Antibody variants against a RelE/ParE family toxin

The target was a RelE/ParE family toxin from a type II toxin-antitoxin system of Chitinophagaceae, possibly one domain of the full protein. All structures and outcomes here were computed, and none was measured in an assay.

Target sequence: MIVRWSKRAQSELQLAYDYIKLDSSQNAEKVKDKLISRTETLAAFPEIYPLDKYKINNRGRYRAFVLYHYRISYKVMKDAVLIVRLRHTSMSPLSY

Starting antibody Fv: VH: EVQLVESGGGLVKPGGSLKLSCAASGFTLDDDFMSWVRQTPEKRLEWVAMIFLDAGKEYYPDSVKGRFTISRDNAKNTLYLQMSSLRSEDTAMYYCARGGILKGLQYWGQGTLVTVSA VL: DIQMTQSPASQSASLGESVTITCLASQTVYKFLAWYQQKPGKSPQLLIYAASKLADGVPSRFSGSGSGTKFSFKISSLQAEDFVSYYCQQLYGSTITFGGGTKLEIK

The predicted pose of the binder on its target:
Amino acid sequence: MIVRWSKRAQSELQLAYDYIKLDSSQNAEKVKDKLISRTETLAAFPEIYPLDKYKINNRGRYRAFVLYHYRISYKVMKDAVLIVRLRHTSMSPLSY
Amino acid sequence: EVQLVESGGGLVKPGGSLKLSCAASGFTLDDDFMSWVRQTPEKRLEWVAMIFLDAGKEYYPDSVKGRFTISRDNAKNTLYLQMSSLRSEDTAMYYCARGGILKGLQYWGQGTLVTVSA
Amino acid sequence: DIQMTQSPASQSASLGESVTITCLASQTVYKFLAWYQQKPGKSPQLLIYAASKLADGVPSRFSGSGSGTKFSFKISSLQAEDFVSYYCQQLYGSTITFGGGTKLEIK
């Protein structure tokens, strides 16, 4: 099983990185590396995190976790885990 | 600076119970997993429990499922292994370990010996 | 459960030689594989993670390669301290399993 990132999630990761970098390049790299590393765990343990309560009509495939004040949402597929969203927890959660 | 120190090993009879402790220092029990790994007298390494620290999700192999329970006390930075219905094949050195799925088990304690004998 | 078949179970070699240890997985573990060294009376120590990456402080004479189901671990230019035991470990599929180990002995 591999980890894939949607175009939206890639853009949201870049935006998070750029925002943190305004204050600290070192902290931006640390947060990015931790977020990516945590998503790589999902390839081996895809059901470690609970079902995403913000997913409309979630039929058990969408899960989410919080790390460094970011909520990361992902979909468990047969041969892959797809990272679908990455949003700061201070933003209103949007259904999807 | 990272240290893991196991305690609570000893001699128990079959069917008995024992609770192992692992004191952690030099880091918090936060964003990786902690695991109990045992080494048998034949030098085989066997994983017996793991817990993902952020989600609290526990995993066990079938050989100990229902008999062993991993738990933690974050205020004390301590990991536990509650063992029950012990069998002679549970005789081993029990290690506490910390790591990541991509990073492997980076930190190991010294181990605590459990002997299950009549 | 994913079975890990580690070979050889024991190997003799001389100082300065190179040795290779193999682990075979019963199904793909991708790159989720680690190698450990264990000295007598001590706990295991991580040498290689993600199949091929050296852990911090590990000498470059240790190396790992492979992906999927077949993995190799090599020690180049054996030193006296290297004649100890080695284990592979898979960390995939919601399980952790170890190879049976390899004891390296000096001739």
């Amino acid at each position: 099983m591999i980890v894939r990132w949607s175009k939206r999630a890639q853009s949201e990761l870049q935006l998070a990185y750029d925002y943190i970098k305004l204050d600290s390049s070192q902290n931006a790299e640390k947060v990015k590396d931790k977020l990516i590393s945590r998503t790589e765990t999902l390839a081996a343990f895809p059901e470690i995190y609970p079902l995403d309560k913000y997913k409309i009509n979630n039929r058990g495939r969408y899960r989410a976790f919080v790390l460094y004040h970011y909520r990361i949402s992902y979909k468990v597929m047969k041969d892959a885990v797809l990272i679908v969203r990455l949003r700061h927890t201070s933003m209103s959660p949007l259904s999807y | 600076e990272v240290q893991l120190v196991e305690s609570g090993g000893g001699l128990v009879k079959p069917g008995g119970s024992l609770k192992l402790s692992c004191a952690a220092s030099g880091f918090t029990l936060d964003d990786d997993f902690m695991s109990w790994v045992r080494q048998t007298p034949e030098k085989r390494l066997e994983w017996v429990a793991m817990i993902f620290l952020d989600a609290g999700k526990e995993y066990y192999p079938d050989s100990v499922k229902g008999r062993f329970t991993i738990s933690r006390d974050n205020a004390k930075n301590t990991l536990y292994l509650q063992m029950s219905s012990l069998r002679s094949e549970d005789t081993a050195m029990y290690y506490c370990a910390r790591g990541g799925i991509l990073k492997g088990l980076q930190y190991w304690g010294q181990g605590t010996l459990v002997t299950v004998s009549a | 459960d994913i079975q890990m078949t580690q070979s050889p179970a024991s190997q003799s070699a001389s100082l300065g030689e190179s040795v290779t240890i193999t682990c075979l997985a019963s199904q793909t573990v991708y790159k989720f594989l680690a190698w450990y060294q264990q000295k007598p009376g001590k706990s295991p120590q991580l040498l290689i993670y993600a199949a091929s990456k050296l852990a911090d402080g590990v000498p470059s004479r240790f190396s790992g390669s492979g992906s999927g189901t077949k993995f190799s671990f090599k020690i180049s230019s054996l030193q006296a301290e290297d004649f100890v035991s080695y284990y592979c470990q898979q960390l995939y599929g919601s399980t952790i399993t170890f190879g049976g180990g390899t004891k390296l002995e000096i001739k």

Numbering runs sequentially along each chain. Antibody residues are labelled heavy or light, and the others belong to the target.

The site comprised a helix bearing Lys34, Arg38, Glu40, Thr41 and Ala44, the following loop with Phe45, Ile48 and Tyr49, and the N-terminal Met1. The starting heavy chain met the basic residues and the hydrophobic loop, while the light chain lay against Met1 and the end of the helix. Each variant was made from the best design so far, the incumbent, and compared with it.

Variant 1. Glutamate in place of light Tyr30, proline in place of light Leu91 and leucine in place of light Gly93 were predicted to impair binding severely. Tyr30 had packed against Met1 and hydrogen-bonded to its backbone, Gly93 had made a backbone hydrogen bond with Ala44, and Leu91 had only grazed the target. No reliable pose emerged. Proline and leucine may have distorted CDR-L3, but their effects could not be separated from that of the new charge.

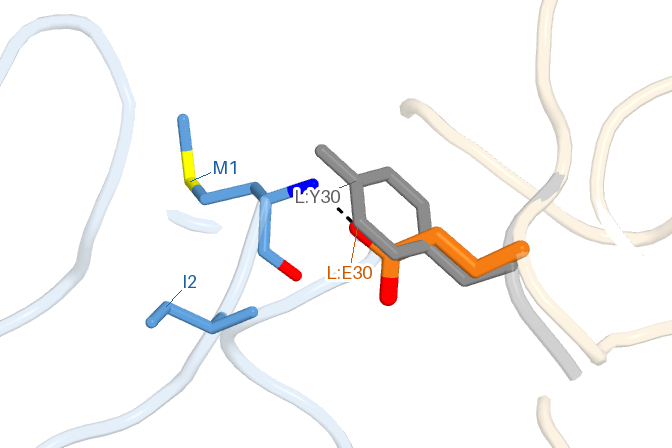
Glutamate in place of light Tyr30 near Met1 and Ile2, with the old side chain gray, the new one orange and target residues blue. Throughout, dashed lines are the polar contacts of just the one model drawn; only those that persist from model to model count as bonds in the text.

Variant 2. Leucine in place of heavy Phe52 and glycine in place of heavy Asp54 brought a large predicted loss. Phe52 had rested on Phe45 and Ile48, while Asp54 had formed a salt bridge with Arg38 and a hydrogen bond with Tyr49. The antibody could not be placed with confidence, plausibly because CDR-H2 had given up both an aromatic surface and a charge partner.

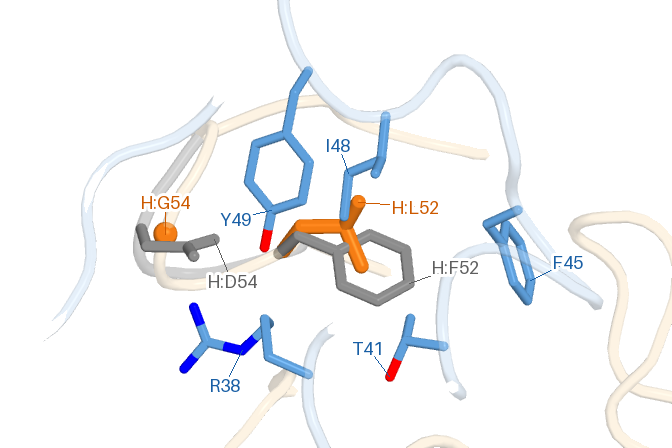
Leucine and glycine in place of heavy Phe52 and Asp54, laid onto the earlier design's pose, with Arg38, Phe45, Ile48 and Tyr49.

Variant 3. Valine in place of heavy Phe52, valine in place of light Tyr92 and asparagine in place of light Gly93 were predicted to be very damaging. The binding mode became uncertain. Valine is probably too short to cover Phe45 and Ile48 as the ring had, and it lacks the reach and hydroxyl of Tyr92, which had packed on Ala44 and bonded to the Met1 backbone.

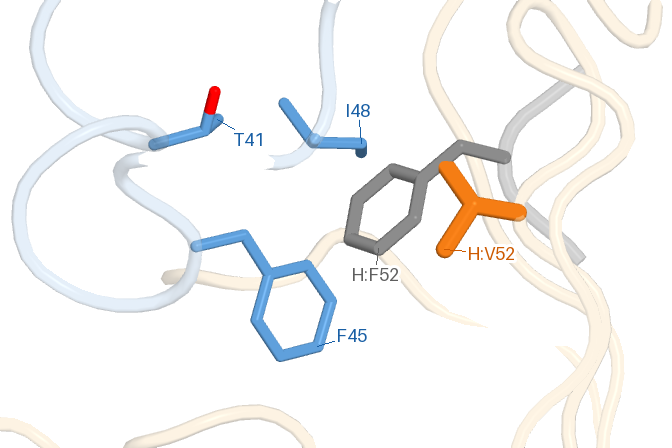
Valine in place of heavy Phe52, with Thr41, Phe45 and Ile48.

Variant 4. With glutamine in place of light Tyr30 and asparagine in place of light Ser94, the modelled interface improved. Gln30 kept the hydrogen bond to the Met1 backbone without the ring's packing, and Asn94 touched Ala44 and Phe45 just as serine had. Heavy Leu102 gained contact with Ser37, while heavy Asp31 lost its salt bridge to Lys34. These shifts did not clearly explain the gain. Both substitutions passed into the new incumbent.

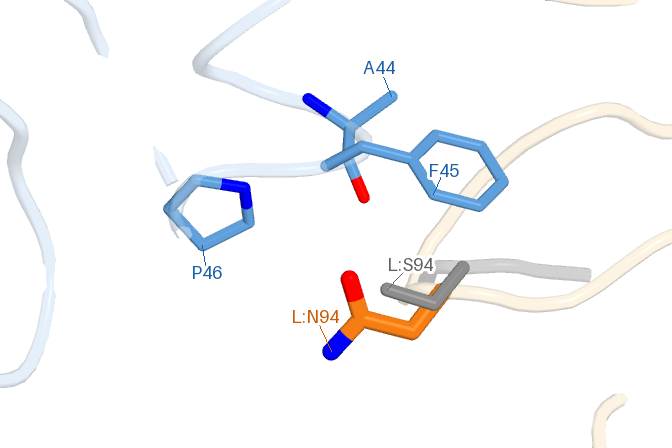
Asparagine in place of light Ser94, with Ala44, Phe45 and Pro46.

Variant 5. Methionine in place of heavy Phe52, isoleucine in place of heavy Leu102 and threonine in place of light Tyr92 caused a steep predicted loss, leaving no dependable pose. Methionine is hydrophobic but offers Phe45 and Ile48 no flat face. Isoleucine branches nearer the backbone than the leucine that had lain on Ser37 and Glu40, and threonine is much shorter than tyrosine. Any of these could have contributed.

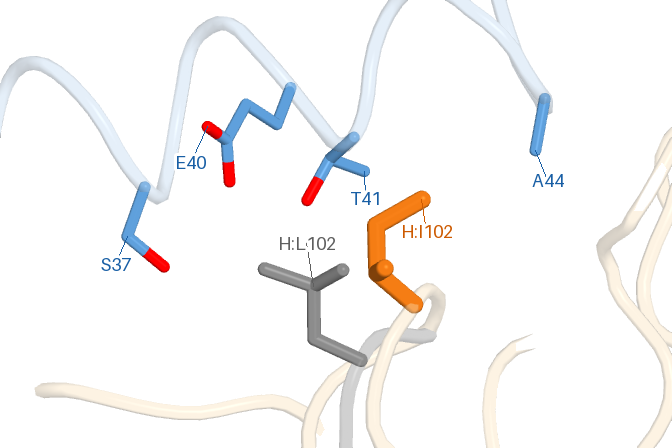
Isoleucine in place of heavy Leu102, with Ser37, Glu40, Thr41 and Ala44.

Variant 6. Asparagine in place of light Gly93 and tyrosine in place of light Asn94 were predicted to impair binding. Asn93 preserved the backbone bond with Ala44, so that bond did not require glycine. Tyr94 stayed on Phe45 but traded its own Ala44 bond for one to the Glu47 backbone. Light Tyr92 lost its bond to Met1, and heavy Tyr59 moved from Phe45 to Ile48. The contacts gained apparently did not repay those lost.

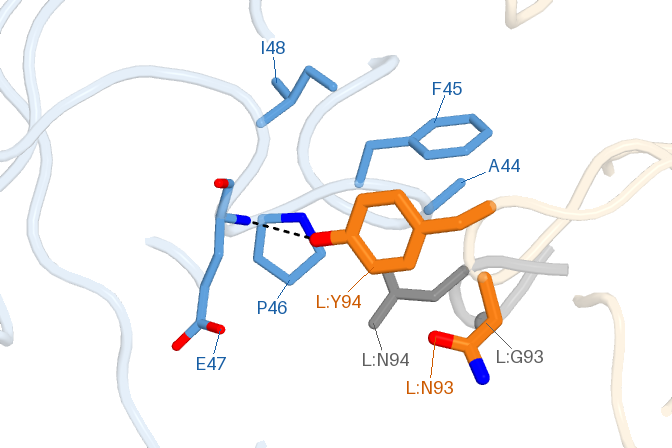
Asparagine and tyrosine in place of light Gly93 and Asn94, beside the stretch from Ala44 to Ile48.

Variant 7. Leucine in place of heavy Phe52, arginine in place of heavy Tyr59 and tyrosine in place of light Leu91 were predicted to be highly damaging. No pose could be trusted. Phe52 and Tyr59 had both packed on Phe45, so the variant probably thinned the aromatic cover there while bringing in a charge. The bulkier Tyr91 may also have crowded the site.

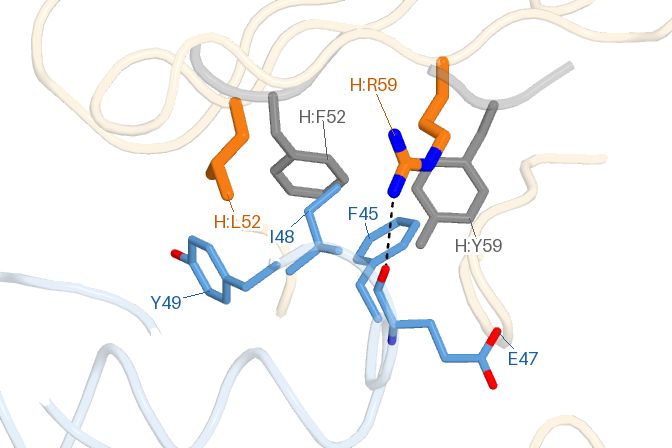
Leucine and arginine in place of heavy Phe52 and Tyr59, with Phe45, Glu47, Ile48 and Tyr49.

Variant 8. Tyrosine in place of heavy Ala55 and isoleucine in place of light Leu91 were predicted to be advantageous. Alanine had touched Ile48 and Tyr49. The tyrosine left Ile48, packed against Tyr49, Pro50 and Phe65, and hydrogen-bonded to the Val66 backbone, extending the interface onto a strand. Ile91 settled against Phe45, which leucine had scarcely reached. Either added contact could account for the gain, and the pair was carried forward.

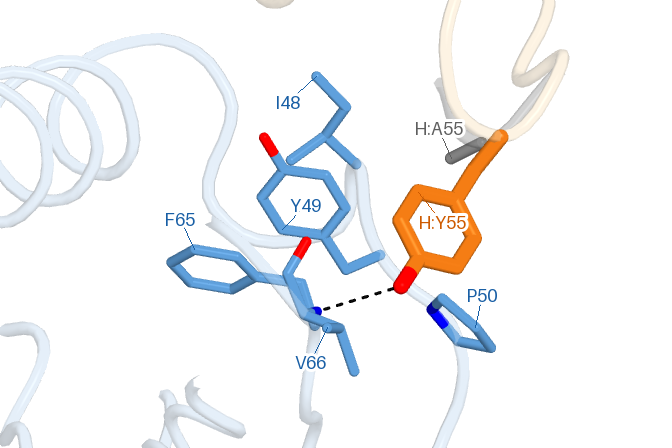
Tyrosine in place of heavy Ala55, with Ile48, Tyr49, Pro50, Phe65 and Val66.

Variant 9. With valine in place of heavy Leu29 and tyrosine in place of light Asn94, the modelled interface deteriorated. Tyr94 again exchanged the Ala44 bond for one to Glu47, and light Tyr92 again let go of Met1. Position 29, previously out of steady contact, made a backbone hydrogen bond to Lys34, and heavy Asp32 gained a salt bridge with Arg38. These additions did not yield a better prediction.

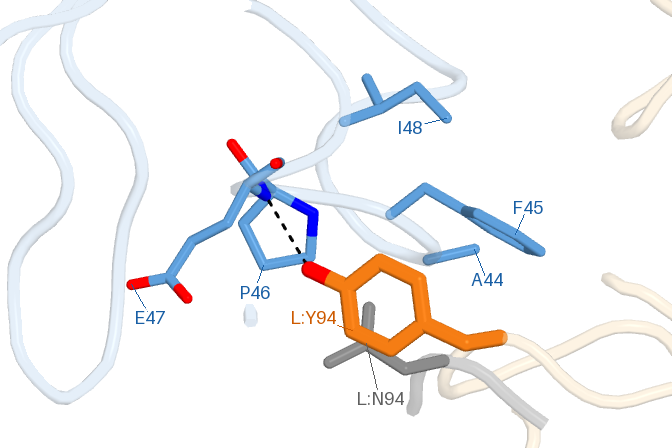
Tyrosine in place of light Asn94, with Ala44, Phe45, Pro46, Glu47 and Ile48.

Variant 10. Valine in place of heavy Leu29 and glutamate in place of heavy Leu53 gave a predicted loss. Neither position touched the target steadily, before or after. However, heavy Tyr55 lost its contacts with Phe65 and Val66, even as heavy Asp30 gained a salt bridge with Lys34. The substitutions may have acted indirectly, by changing how the heavy loops were supported.

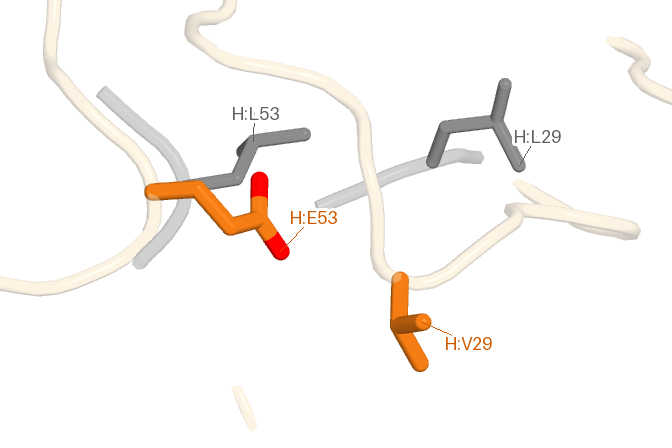
Valine and glutamate in place of heavy Leu29 and Leu53, with no target residue near enough to be drawn.

Variant 11. Proline in place of heavy Asp32, methionine in place of heavy Phe33 and tyrosine in place of light Asn94 were predicted to improve binding. Pro32 packed on Arg38, where aspartate had made no steady contact, and position 33 remained away from the target. Heavy Asp30 gained a salt bridge with Lys34 and a hydrogen bond to Tyr68. Tyr94 made the same exchange of bonds as before, with light Tyr92 again releasing Met1, but now also packed on Pro46. Since Tyr94 had appeared in two losing variants, its value probably depended on its companions, or the gain came from CDR-H1. This variant became the incumbent.

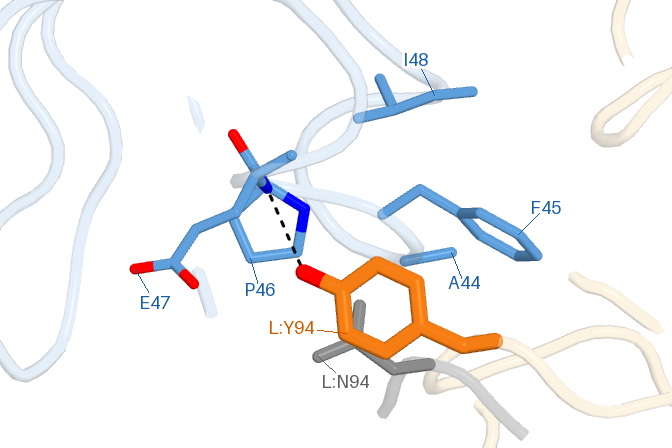
Tyrosine in place of light Asn94, alongside target residues Ala44 through Ile48.

Variant 12. Valine in place of light Gln30 and methionine in place of light Ile91 were predicted to be damaging. Valine, having no polar side chain, lost the hydrogen bond to the Met1 backbone and only brushed that residue. Met91 still packed on Phase45's ring, as isoleucine had. The missing bond was the more visible explanation, although a poorer fit of methionine remained possible.

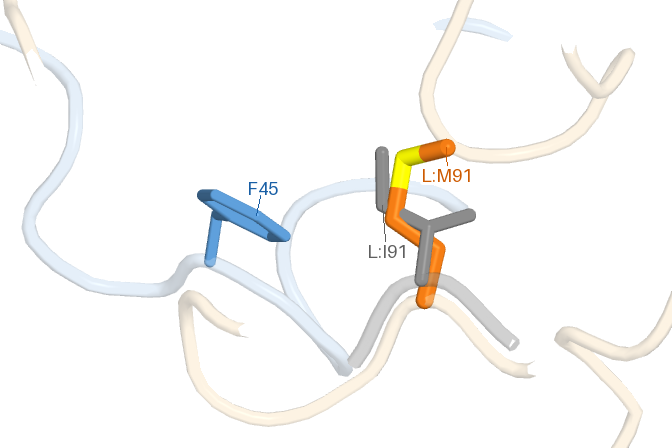
Methionine in place of light Ile91, next to Phe45.

Variant 13. With threonine in place of heavy Tyr55, alanine in place of heavy Leu102 and glycine in place of light Tyr92, the modelled interface deteriorated sharply. Thr55 retained Tyr49 but fell short of Pro50, Phe65 and Val66. Ala102 lost Ser37, and Gly92 lost Ala44. The bond from light Gly93 to Ala44 and a salt bridge from light Lys31 to Glu40 also disappeared. Shrinking these side chains together probably removed too much packing for new hydrogen bonds from CDR-H2 to offset.

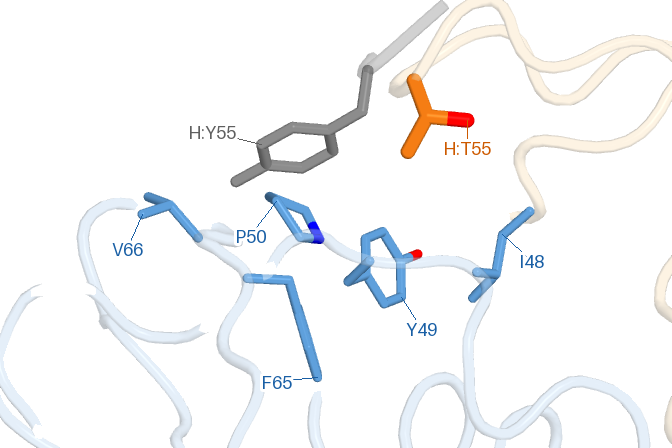
Threonine in place of heavy Tyr55, with Ile48, Tyr49, Pro50, Phe65 and Val66.

Variant 14. Serine in place of heavy Asp31, glutamine in place of heavy Leu102 and methionine in place of light Phe32 produced a large predicted loss, with no convincing pose. Asp31 had hardly touched Arg38, whereas Leu102 had packed on Ser37 and Phe32 had covered Thr41, Ala43 and Ala44. Such small helix residues leave a shallow surface that a broad ring probably fits better than a flexible chain.

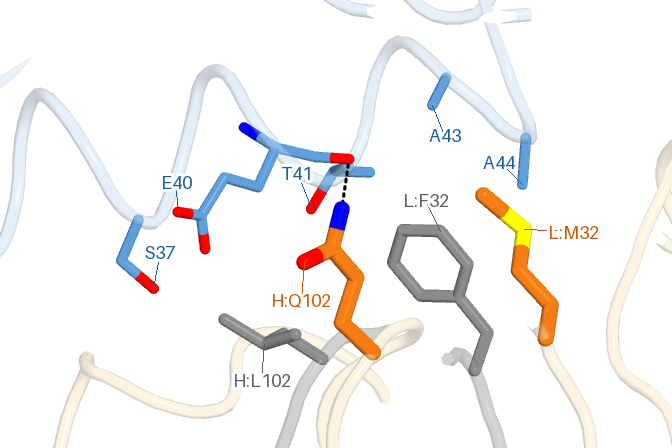
Methionine in place of light Phe32 and glutamine in place of heavy Leu102, with Ser37, Glu40, Thr41, Ala43 and Ala44.

Variant 15. Leucine in place of heavy Ile101 and aspartate in place of heavy Leu102 were predicted to impair binding greatly. Asp102 left Ser37 and formed salt bridges with Lys34 and Arg38, while Leu101 kept Phe45 but shifted from Thr41 to Arg38. Heavy Met50 and Phe52 both came off Phe45, and heavy Pro32 came off Arg38. Exposed salt bridges compete with water, and here they seemed a poor exchange for hydrophobic packing.

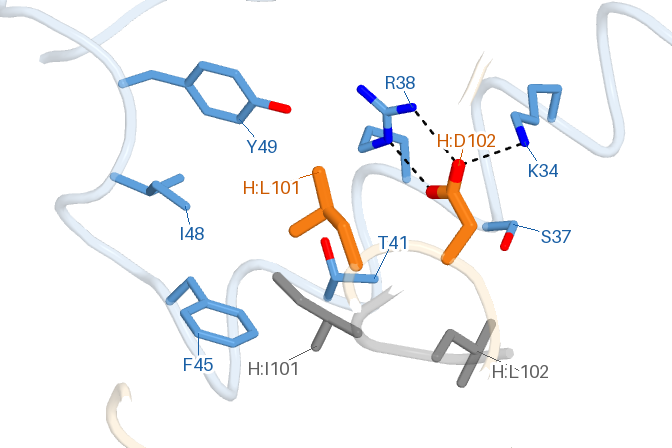
Leucine and aspartate in place of heavy Ile101 and Leu102, with Lys34, Ser37, Arg38, Thr41 and Phe45.

Variant 16. Isoleucine in place of heavy Leu102 and aspartate in place of light Phe32 were predicted to be severely damaging, and the antibody found no well-defined position. Aspartate replaced the ring over Thr41, Ala43 and Ala44 with a charge that may have been hard to bury, particularly near Glu40. Isoleucine may also have fitted less well at Ser37.

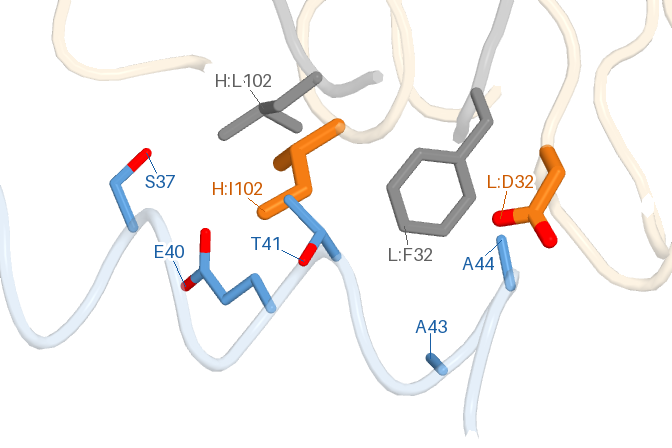
Isoleucine in place of heavy Leu102 and aspartate in place of light Phe32, with Ser37, Glu40, Thr41, Ala43 and Ala44.

The best design overall was variant 11, with a confidently modelled interface and a large predicted gain over the start. It had accumulated heavy Pro32, Met33 and Tyr55, and light Gln30, Ile91 and Tyr94.

Final sequence: VH: EVQLVESGGGLVKPGGSLKLSCAASGFTLDDPMMSWVRQTPEKRLEWVAMIFLDYGKEYYPDSVKGRFTISRDNAKNTLYLQMSSLRSEDTAMYYCARGGILKGLQYWGQGTLVTVSA VL: DIQMTQSPASQSASLGESVTITCLASQTVQKFLAWYQQKPGKSPQLLIYAASKLADGVPSRFSGSGSGTKFSFKISSLQAEDFVSYYCQQIYGYTITFGGGTKLEIK

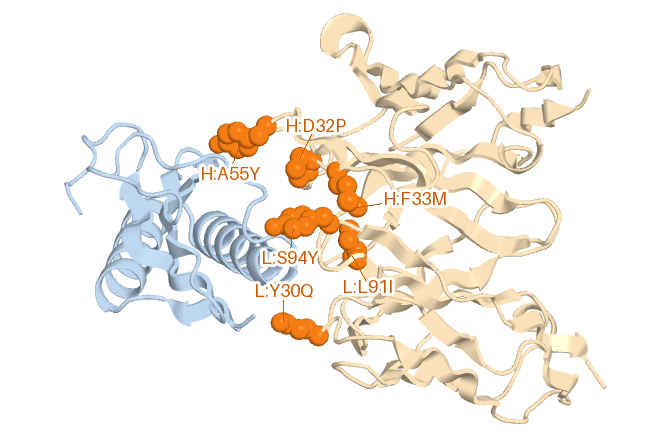
The whole final complex, with the target pale blue, the antibody pale orange and side chains that differ from the start as orange spheres.

Because substitutions always came in groups, the preferences at single positions remain inferences. The predictions favored a hydrophobic enclosure for Phe45, built from heavy Met50, Phe52, Tyr59 and Ile101 with light Ile91 and Tyr94. They also favored an aromatic ring at light 32 over the helix, tyrosine at light 92 against Ala44, leucine at heavy 102, and a long aromatic with a hydroxyl at heavy 55 to reach the strand. Around the rim, the preferred design used a side chain able to hydrogen-bond to Met1 at light 30, acids at heavy 30 and 54 for Lys34 and Arg38, and lysine at light 31 for Glu40.

Every variant that replaced heavy Phe52, heavy Leu102, light Phe32 or light Tyr92 suffered a large predicted loss. The predictions therefore argued against shrinking these side chains or trading their packing for charge, even where new salt bridges formed.